Tuning a minibinder against the antirestriction protein ArdA

Target, ArdA from Sulfurimonas: MRVYITDLEAYNCGHLVGNWYTLPMNEDLLAEAIENELQRGKEICNSDHYHEEFFITDYECDYLVISEYSSLTNLNEIAEKMEALDEQQQTAVKIMLENNLANDIDSAIENIDNLICTGEVKISDVAYNYVNDCGLLETMPENLQSYFDYDKLGRDMEIEGSYFEDSDGVLWEYVA

Starting binder, 75 residues: SAVLEKLKEKLLPLKPKPMNNLVFKRLVKYAGYSGVTILKKTEDGRVWIYRLEGKIYRLRYDPEEKKITDIEELN

Modelled complex:
Amino acid sequence: MRVYITDLEAYNCGHLVGNWYTLPMNEDLLAEAIENELQRGKEICNSDHYHEEFFITDYECDYLVISEYSSLTNLNEIAEKMEALDEQQQTAVKIMLENNLANDIDSAIENIDNLICTGEVKISDVAYNYVNDCGLLETMPENLQSYFDYDKLGRDMEIEGSYFEDSDGVLWEYVA
Amino acid sequence: SAVLEKLKEKLLPLKPKPMNNLVFKRLVKYAGYSGVTILKKTEDGRVWIYRLEGKIYRLRYDPEEKKITDIEELN
């Protein structure tokens, strides 16, 4: 998570003074870095005013919409919780937040086992693994098993189930 | 219980692959249920304790025979 924090007073004076900050960041260091940015903005504007206010004017985050006056303390906590997760857990949480399967990161983490990576990019392969892993055709004569229509089953599963693509096109199954 | 009878009817005839959370949840979905909560499982995948429809169940799995050997409602 990266945020571009802009000196509000400098902006009002017609100067774009800001910097990118990578979250999570130590809170004391973040506060000091913002103080130094605001002091630089005061110098650039040659201003008699205090430069005490800032706002977010750009961001890089693939799981949240960040507003101009979003709490940096809250964003920093979210970034810290996300960084504490492994790569699979991060992908699951991102999918849950993007698709409104959870209201916040704490709820997403609490329910993380409800989103399962299938390891497949095609729904027909998910259907095959479902049938094969559960042994659903084991009682059927072997010569009939080869006629099973996994494309049809996959389409029906996609209509009835909740499947979500990650950034690599891998399908995840929501089971809740 | 009707839930226990349906679980037995649907699951006992199957020969599932070695149990992990995905296979287990798919078996429960095949039996016609959603919203299962896994409470405890053994590391070898032989015993699963779970909540479904407000009740607690135990499933026993034999990975060598690929067989669900028992499903029991716990008190």

The site on the target includes a helix bearing Tyr130, Asp133 and Cys134, the following loop with Leu136 and Glu138, and a patch around Ile116, Glu173 and Val175. The binder meets this acidic, partly hydrophobic surface with its second helix and the loop before it. All structures and binding effects here are computed estimates that await experimental confirmation.

1. P18F replaces a binder loop proline that has no stable contact with the target. Introducing it raises the predicted affinity. Phe18 rests against target Asp133, while binder Val23 loses its contact there. The larger ring probably covers this part of the target helix better. P18F is carried forward.

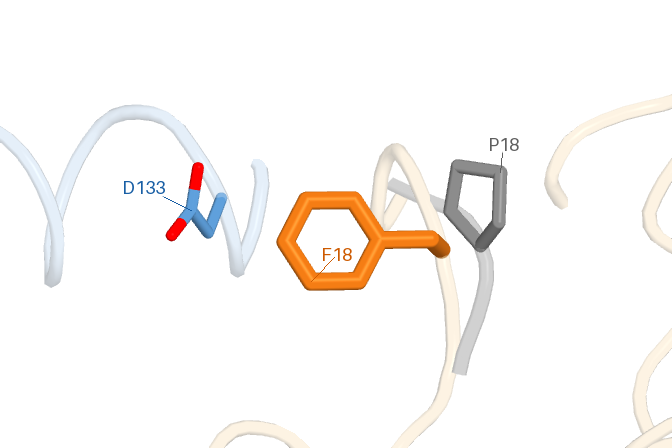
P18F beside target Asp133, with the old side chain gray, the new one orange and target residues blue, as in all close-ups. Only one of the repeated predictions is pictured each time, with dashes for its possible hydrogen bonds; the text follows the consensus of the predictions, so the two can differ.

2. L14Y changes a binder loop leucine that lies against target Leu136. Swapped into the running best, it severely impairs predicted binding. The variant has no reliable placement on the target. Tyrosine may be too bulky or polar for this leucine pairing, and Leu14 stays.

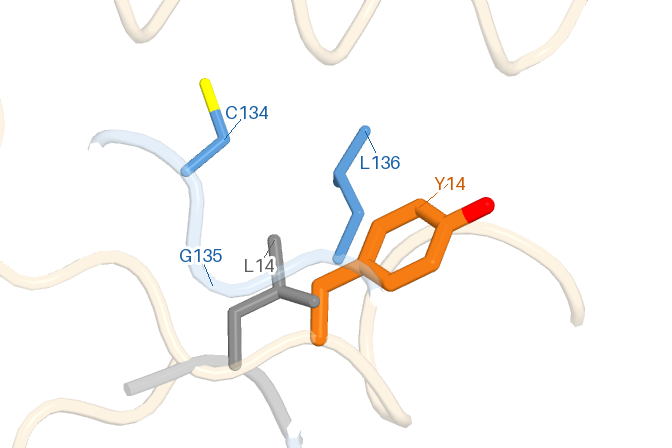
L14Y with target Cys134, Gly135 and Leu136.

3. L27Y alters the binder's second helix where Leu27 touches target Cys134. Computationally, this variant binds very unfavorably compared with the running best. Its position on the target is uncertain, possibly because a rigid ring cannot fit the space that leucine fills. Leu27 stays.

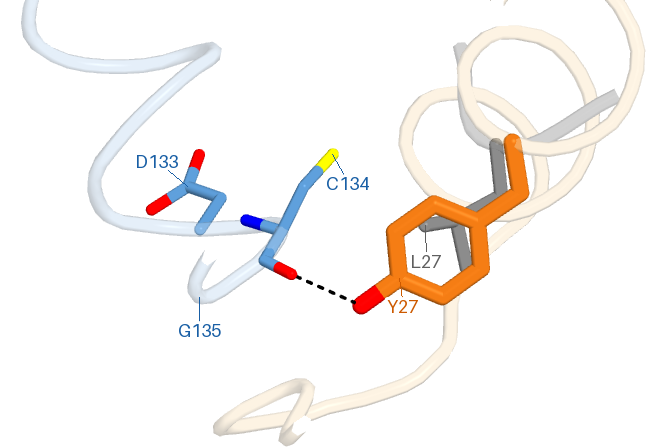
L27Y with target Asp133, Cys134 and Gly135.

4. K15I+P16I changes two binder loop residues: Lys15 touches target Glu138, and Pro16 touches target Cys134. The variant is predicted to bind far less tightly than the running best. No dependable binding mode emerges. Losing a positive charge beside glutamate could matter, as could losing proline's backbone restraint, but the two cannot be separated. Both edits are dropped.

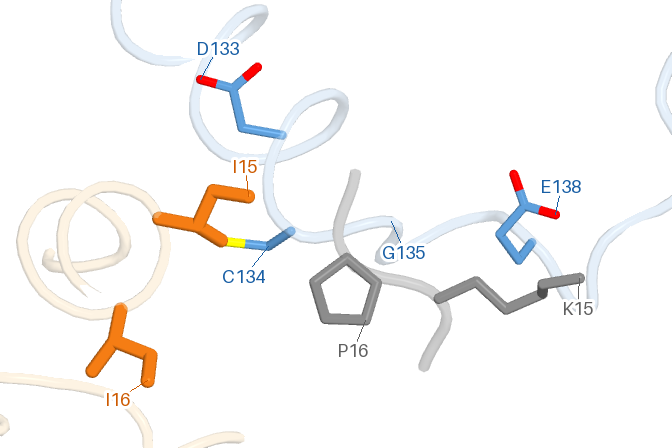
K15I+P16I overlaid on the running best's pose, with target Asp133, Cys134, Gly135 and Glu138.

5. K17F replaces a binder loop lysine that, in the running best, touches and hydrogen-bonds to target Asn132 and makes a backbone hydrogen bond with target Asp133. Introducing it lowers the predicted affinity. Phe17 keeps only the backbone bond. A nonpolar ring may suit this polar spot poorly, and the edit is dropped.

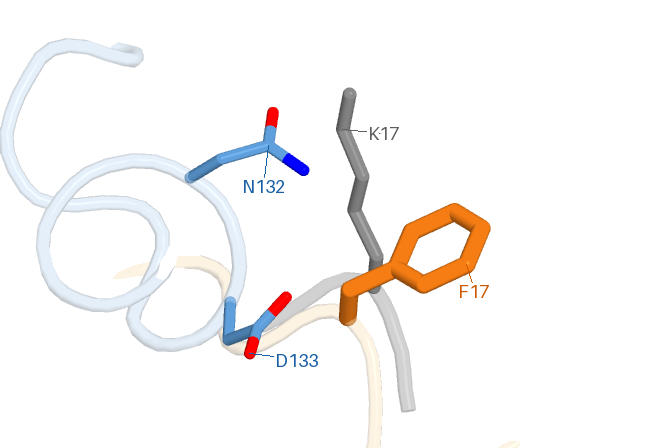
K17F with target Asn132 and Asp133.

6. L14I puts an isomer in place of the binder leucine touching target Leu136. Swapped into the running best, it leaves predicted binding about the same. Ile14 keeps the contact, though binder Lys25 loses its hydrogen bond to the backbone of target Asp113. Alongside L14Y, this suggests that the position suits a medium-sized aliphatic side chain. Leu14 is retained.

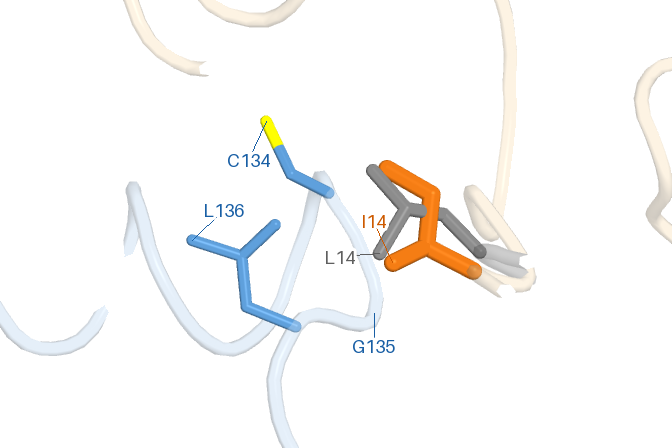
L14I with target Cys134, Gly135 and Leu136.

7. Y30R replaces the tyrosine in the binder's second helix that leans on target Leu136. Computationally, this variant binds unfavorably compared with the running best. Arg30 still reaches Leu136, but a flexible, charged chain is probably a poorer partner for leucine than a flat ring. Tyr30 stays.

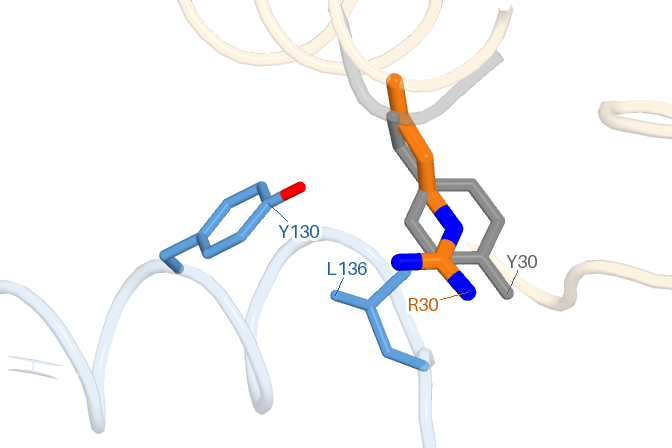
Y30R with target Tyr130 and Leu136.

8. R26A+K29Y changes two basic residues in the same binder helix. Arg26 lies against target Tyr130 and Cys134 and forms a salt bridge with Glu173, while Lys29 only grazes target Glu160 and Ser162. The variant is predicted to bind far less tightly than the running best, and no convincing complex emerges. Arginine's lost contacts are a plausible cause, although K29Y may contribute. Neither edit is kept.

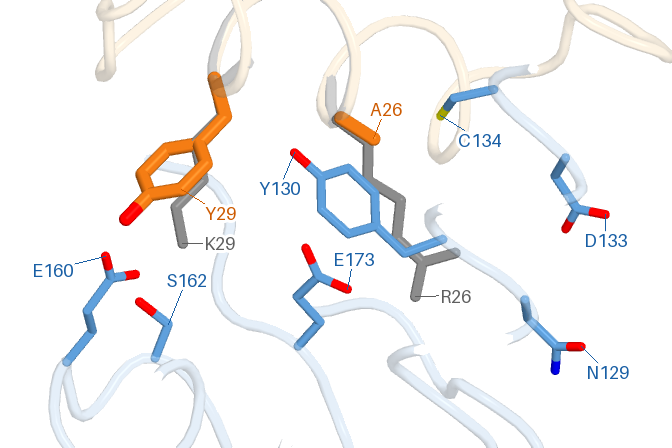
R26A+K29Y overlaid on the running best's pose, with target Tyr130, Cys134, Glu160, Glu173 and neighbors.

9. L12F+K17Q changes Leu12 in the binder's first helix, which has no lasting target contact, and binder Lys17, which engages target Asn132 and Asp133. Introducing the pair raises the predicted affinity. Phe12 also stays off the target. Gln17 gives up Asn132, keeps the backbone bond to Asp133 and now rests against that residue, while binder Lys15 gains a backbone hydrogen bond with target Gly135.

The loop may sit better, though neither edit can be credited alone. Since both Gln17 and Phe17 lose Asn132, that loss seems an incomplete explanation for K17F. Both edits are carried forward.

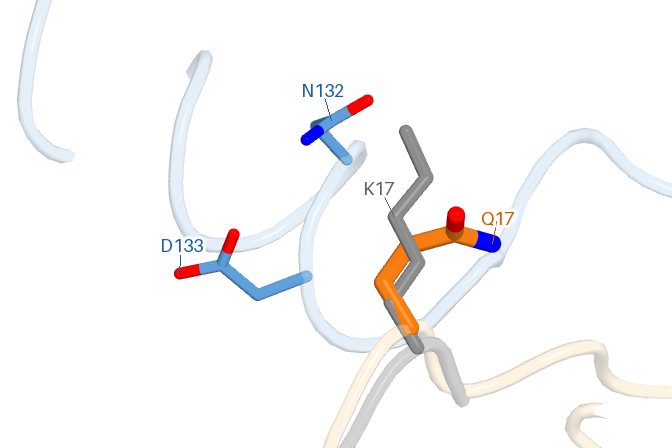
K17Q with target Asn132 and Asp133.

10. P16Y+L22F replaces binder Pro16, which now only brushes target Asp133, Cys134 and Gly135, and binder Leu22, which meets target Ile116 from the second helix. Swapped into the running best, the pair sharply impairs predicted binding. The variant cannot be placed with confidence. Either ring might crowd the interface, or the loop might need its proline. Both edits are dropped.

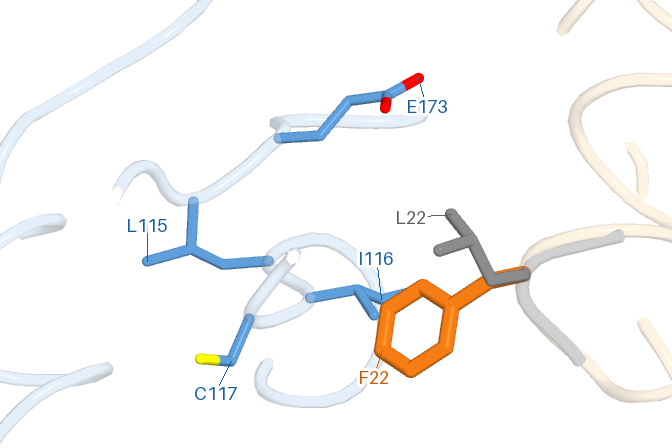
L22F overlaid on the running best's pose, with target Leu115, Ile116, Cys117 and Glu173.

11. P16L+R26S changes the same lightly contacting binder proline, along with the binder arginine that engages target Tyr130, Cys134 and Glu173. Computationally, this variant binds very unfavorably compared with the running best, and its placement is unresolved. Serine can replace neither arginine's reach nor its charge. However, every variant that removes Pro16 or Arg26 carries a second edit, so their individual importance remains an inference. Both residues stay.

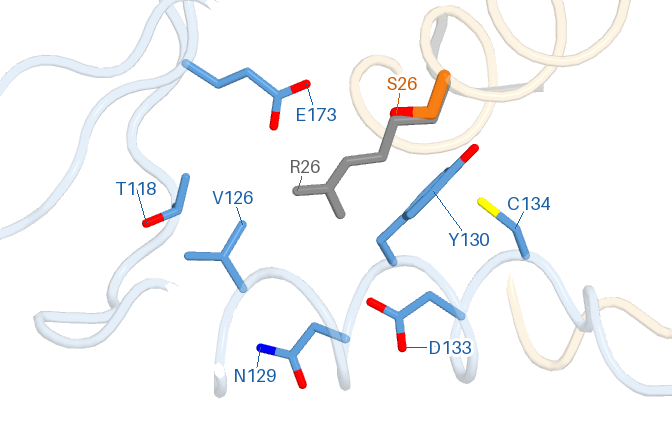
R26S overlaid on the running best's pose, with target Tyr130, Asp133, Cys134, Glu173 and neighbors.

12. L22I+K25F alters the binder's second helix, where Leu22 touches target Ile116, and Lys25 touches target Val175 and hydrogen-bonds to the Asp113 backbone. The variant is predicted to bind less tightly than the running best. Ile22 keeps its contact, and Phe25 touches both Ile116 and Val175 but lacks the hydrogen bond. The added nonpolar contact may not make up for lysine's charge and bonding, or isoleucine may suit the helix less well. Neither edit is kept.

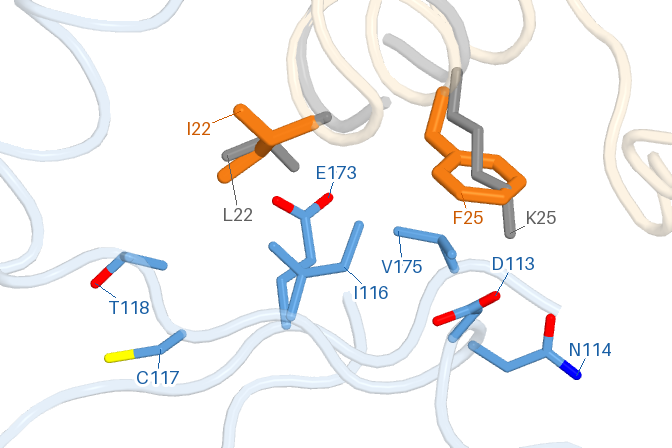
L22I+K25F with target Asp113, Ile116, Val175 and neighbors.

13. N21M replaces an asparagine in the binder's second helix that has no consistent target contact. Introducing it raises the predicted affinity. Met21 joins binder Leu22 against target Ile116. Its long, flexible, nonpolar side chain probably extends this hydrophobic patch without crowding it. N21M is carried forward.

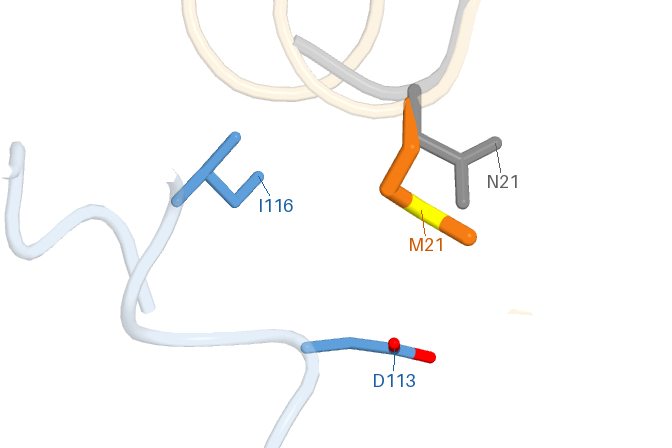
N21M with target Asp113 and Ile116.

14. L27S changes the binder leucine that sits against target Cys134. Swapped into the running best, it greatly impairs predicted binding. Ser27 makes only glancing contact with the cysteine. Together with L27Y, this suggests a snug nonpolar space that serine underfills and tyrosine overfills. Leu27 stays.

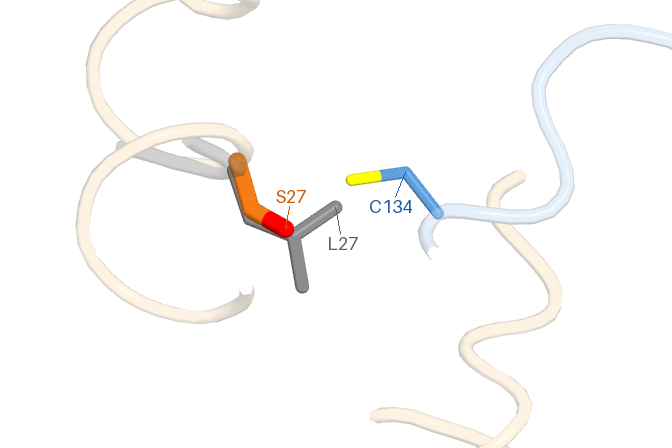
L27S with target Cys134.

15. K15R+G35K changes two binder loop residues. Lys15 touches target Glu138 and has a backbone hydrogen bond with Gly135, while Gly35 has one with target Ala176. Computationally, this variant binds very unfavorably compared with the running best. Arg15 preserves both contacts, but Lys35 loses hold of the target, and binder Lys25 loses a hydrogen bond to the target's Val175 backbone. Suspicion falls on G35K, since glycine permits backbone shapes that lysine disfavors, but the edit is not tested alone. Both edits are dropped.

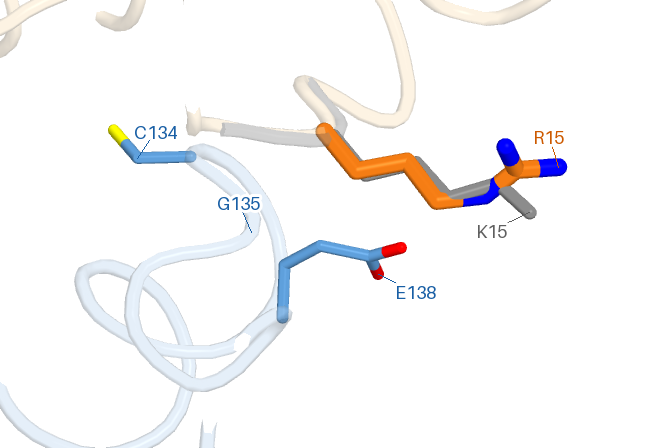
K15R with target Cys134, Gly135 and Glu138.

16. Y30F removes the hydroxyl from the binder tyrosine touching target Leu136. The variant is predicted to bind about as tightly as the running best. Phe30 keeps the contact. Read with Y30R, this suggests that the ring matters more than the hydroxyl. Tyr30 is retained.

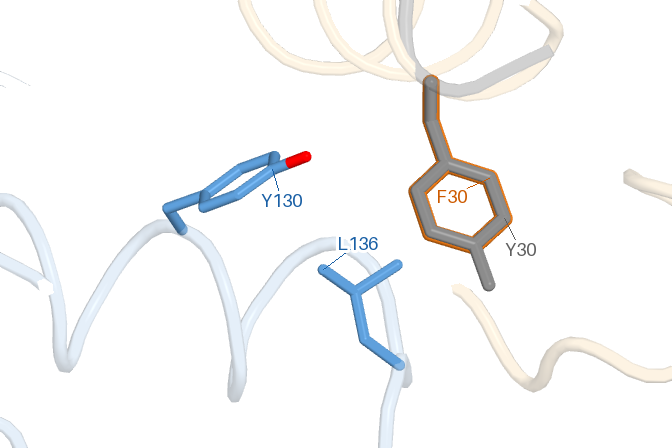
Y30F with target Tyr130 and Leu136.

The best design overall comes from variant 13. It carries L12F+K17Q+P18F+N21M and is predicted to bind far better than the starting binder, with a confidently modelled interface.

Final binder: SAVLEKLKEKLFPLKPQFMNMLVFKRLVKYAGYSGVTILKKTEDGRVWIYRLEGKIYRLRYDPEEKKITDIEELN

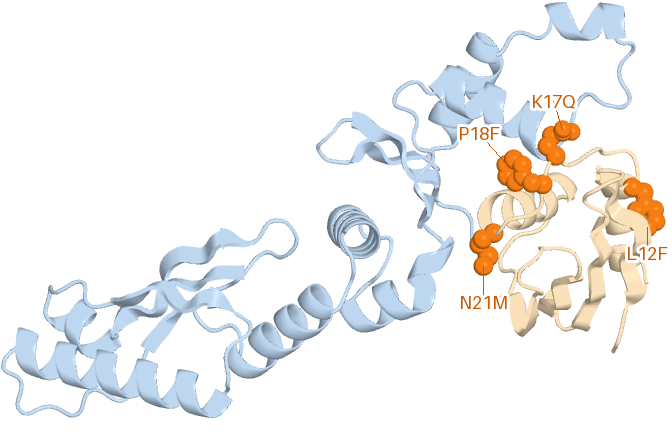
The final complex, with the target pale blue, the binder pale orange and side chains that differ from the start as orange spheres.

For this target, the predictions favor nonpolar packing around Leu136, Cys134 and Ile116. On the binder, that means leucine or isoleucine at 14, an aromatic ring at 30, leucine at 27, and Met21 beside Leu22. They also favor Phe18 against target Asp133, and Gln17 when paired with Phe12.

Polar contacts complete the modelled interface. Binder Arg26 and Lys29 form salt bridges with target Glu173 and Glu160, and binder Lys25 hydrogen-bonds to target Asp113, Asn114 and Val175. The backbones of binder Lys15, Gln17 and Gly35 pair with target Gly135, Asp133 and Ala176, respectively.

The predictions argue against tyrosine at binder positions 14 or 27, serine at 27, phenylalanine at 17 and arginine at 30. Less certainly, because the evidence comes from paired edits, they favor keeping binder Pro16, Gly35 and the basic side chains at 15, 25, 26 and 29.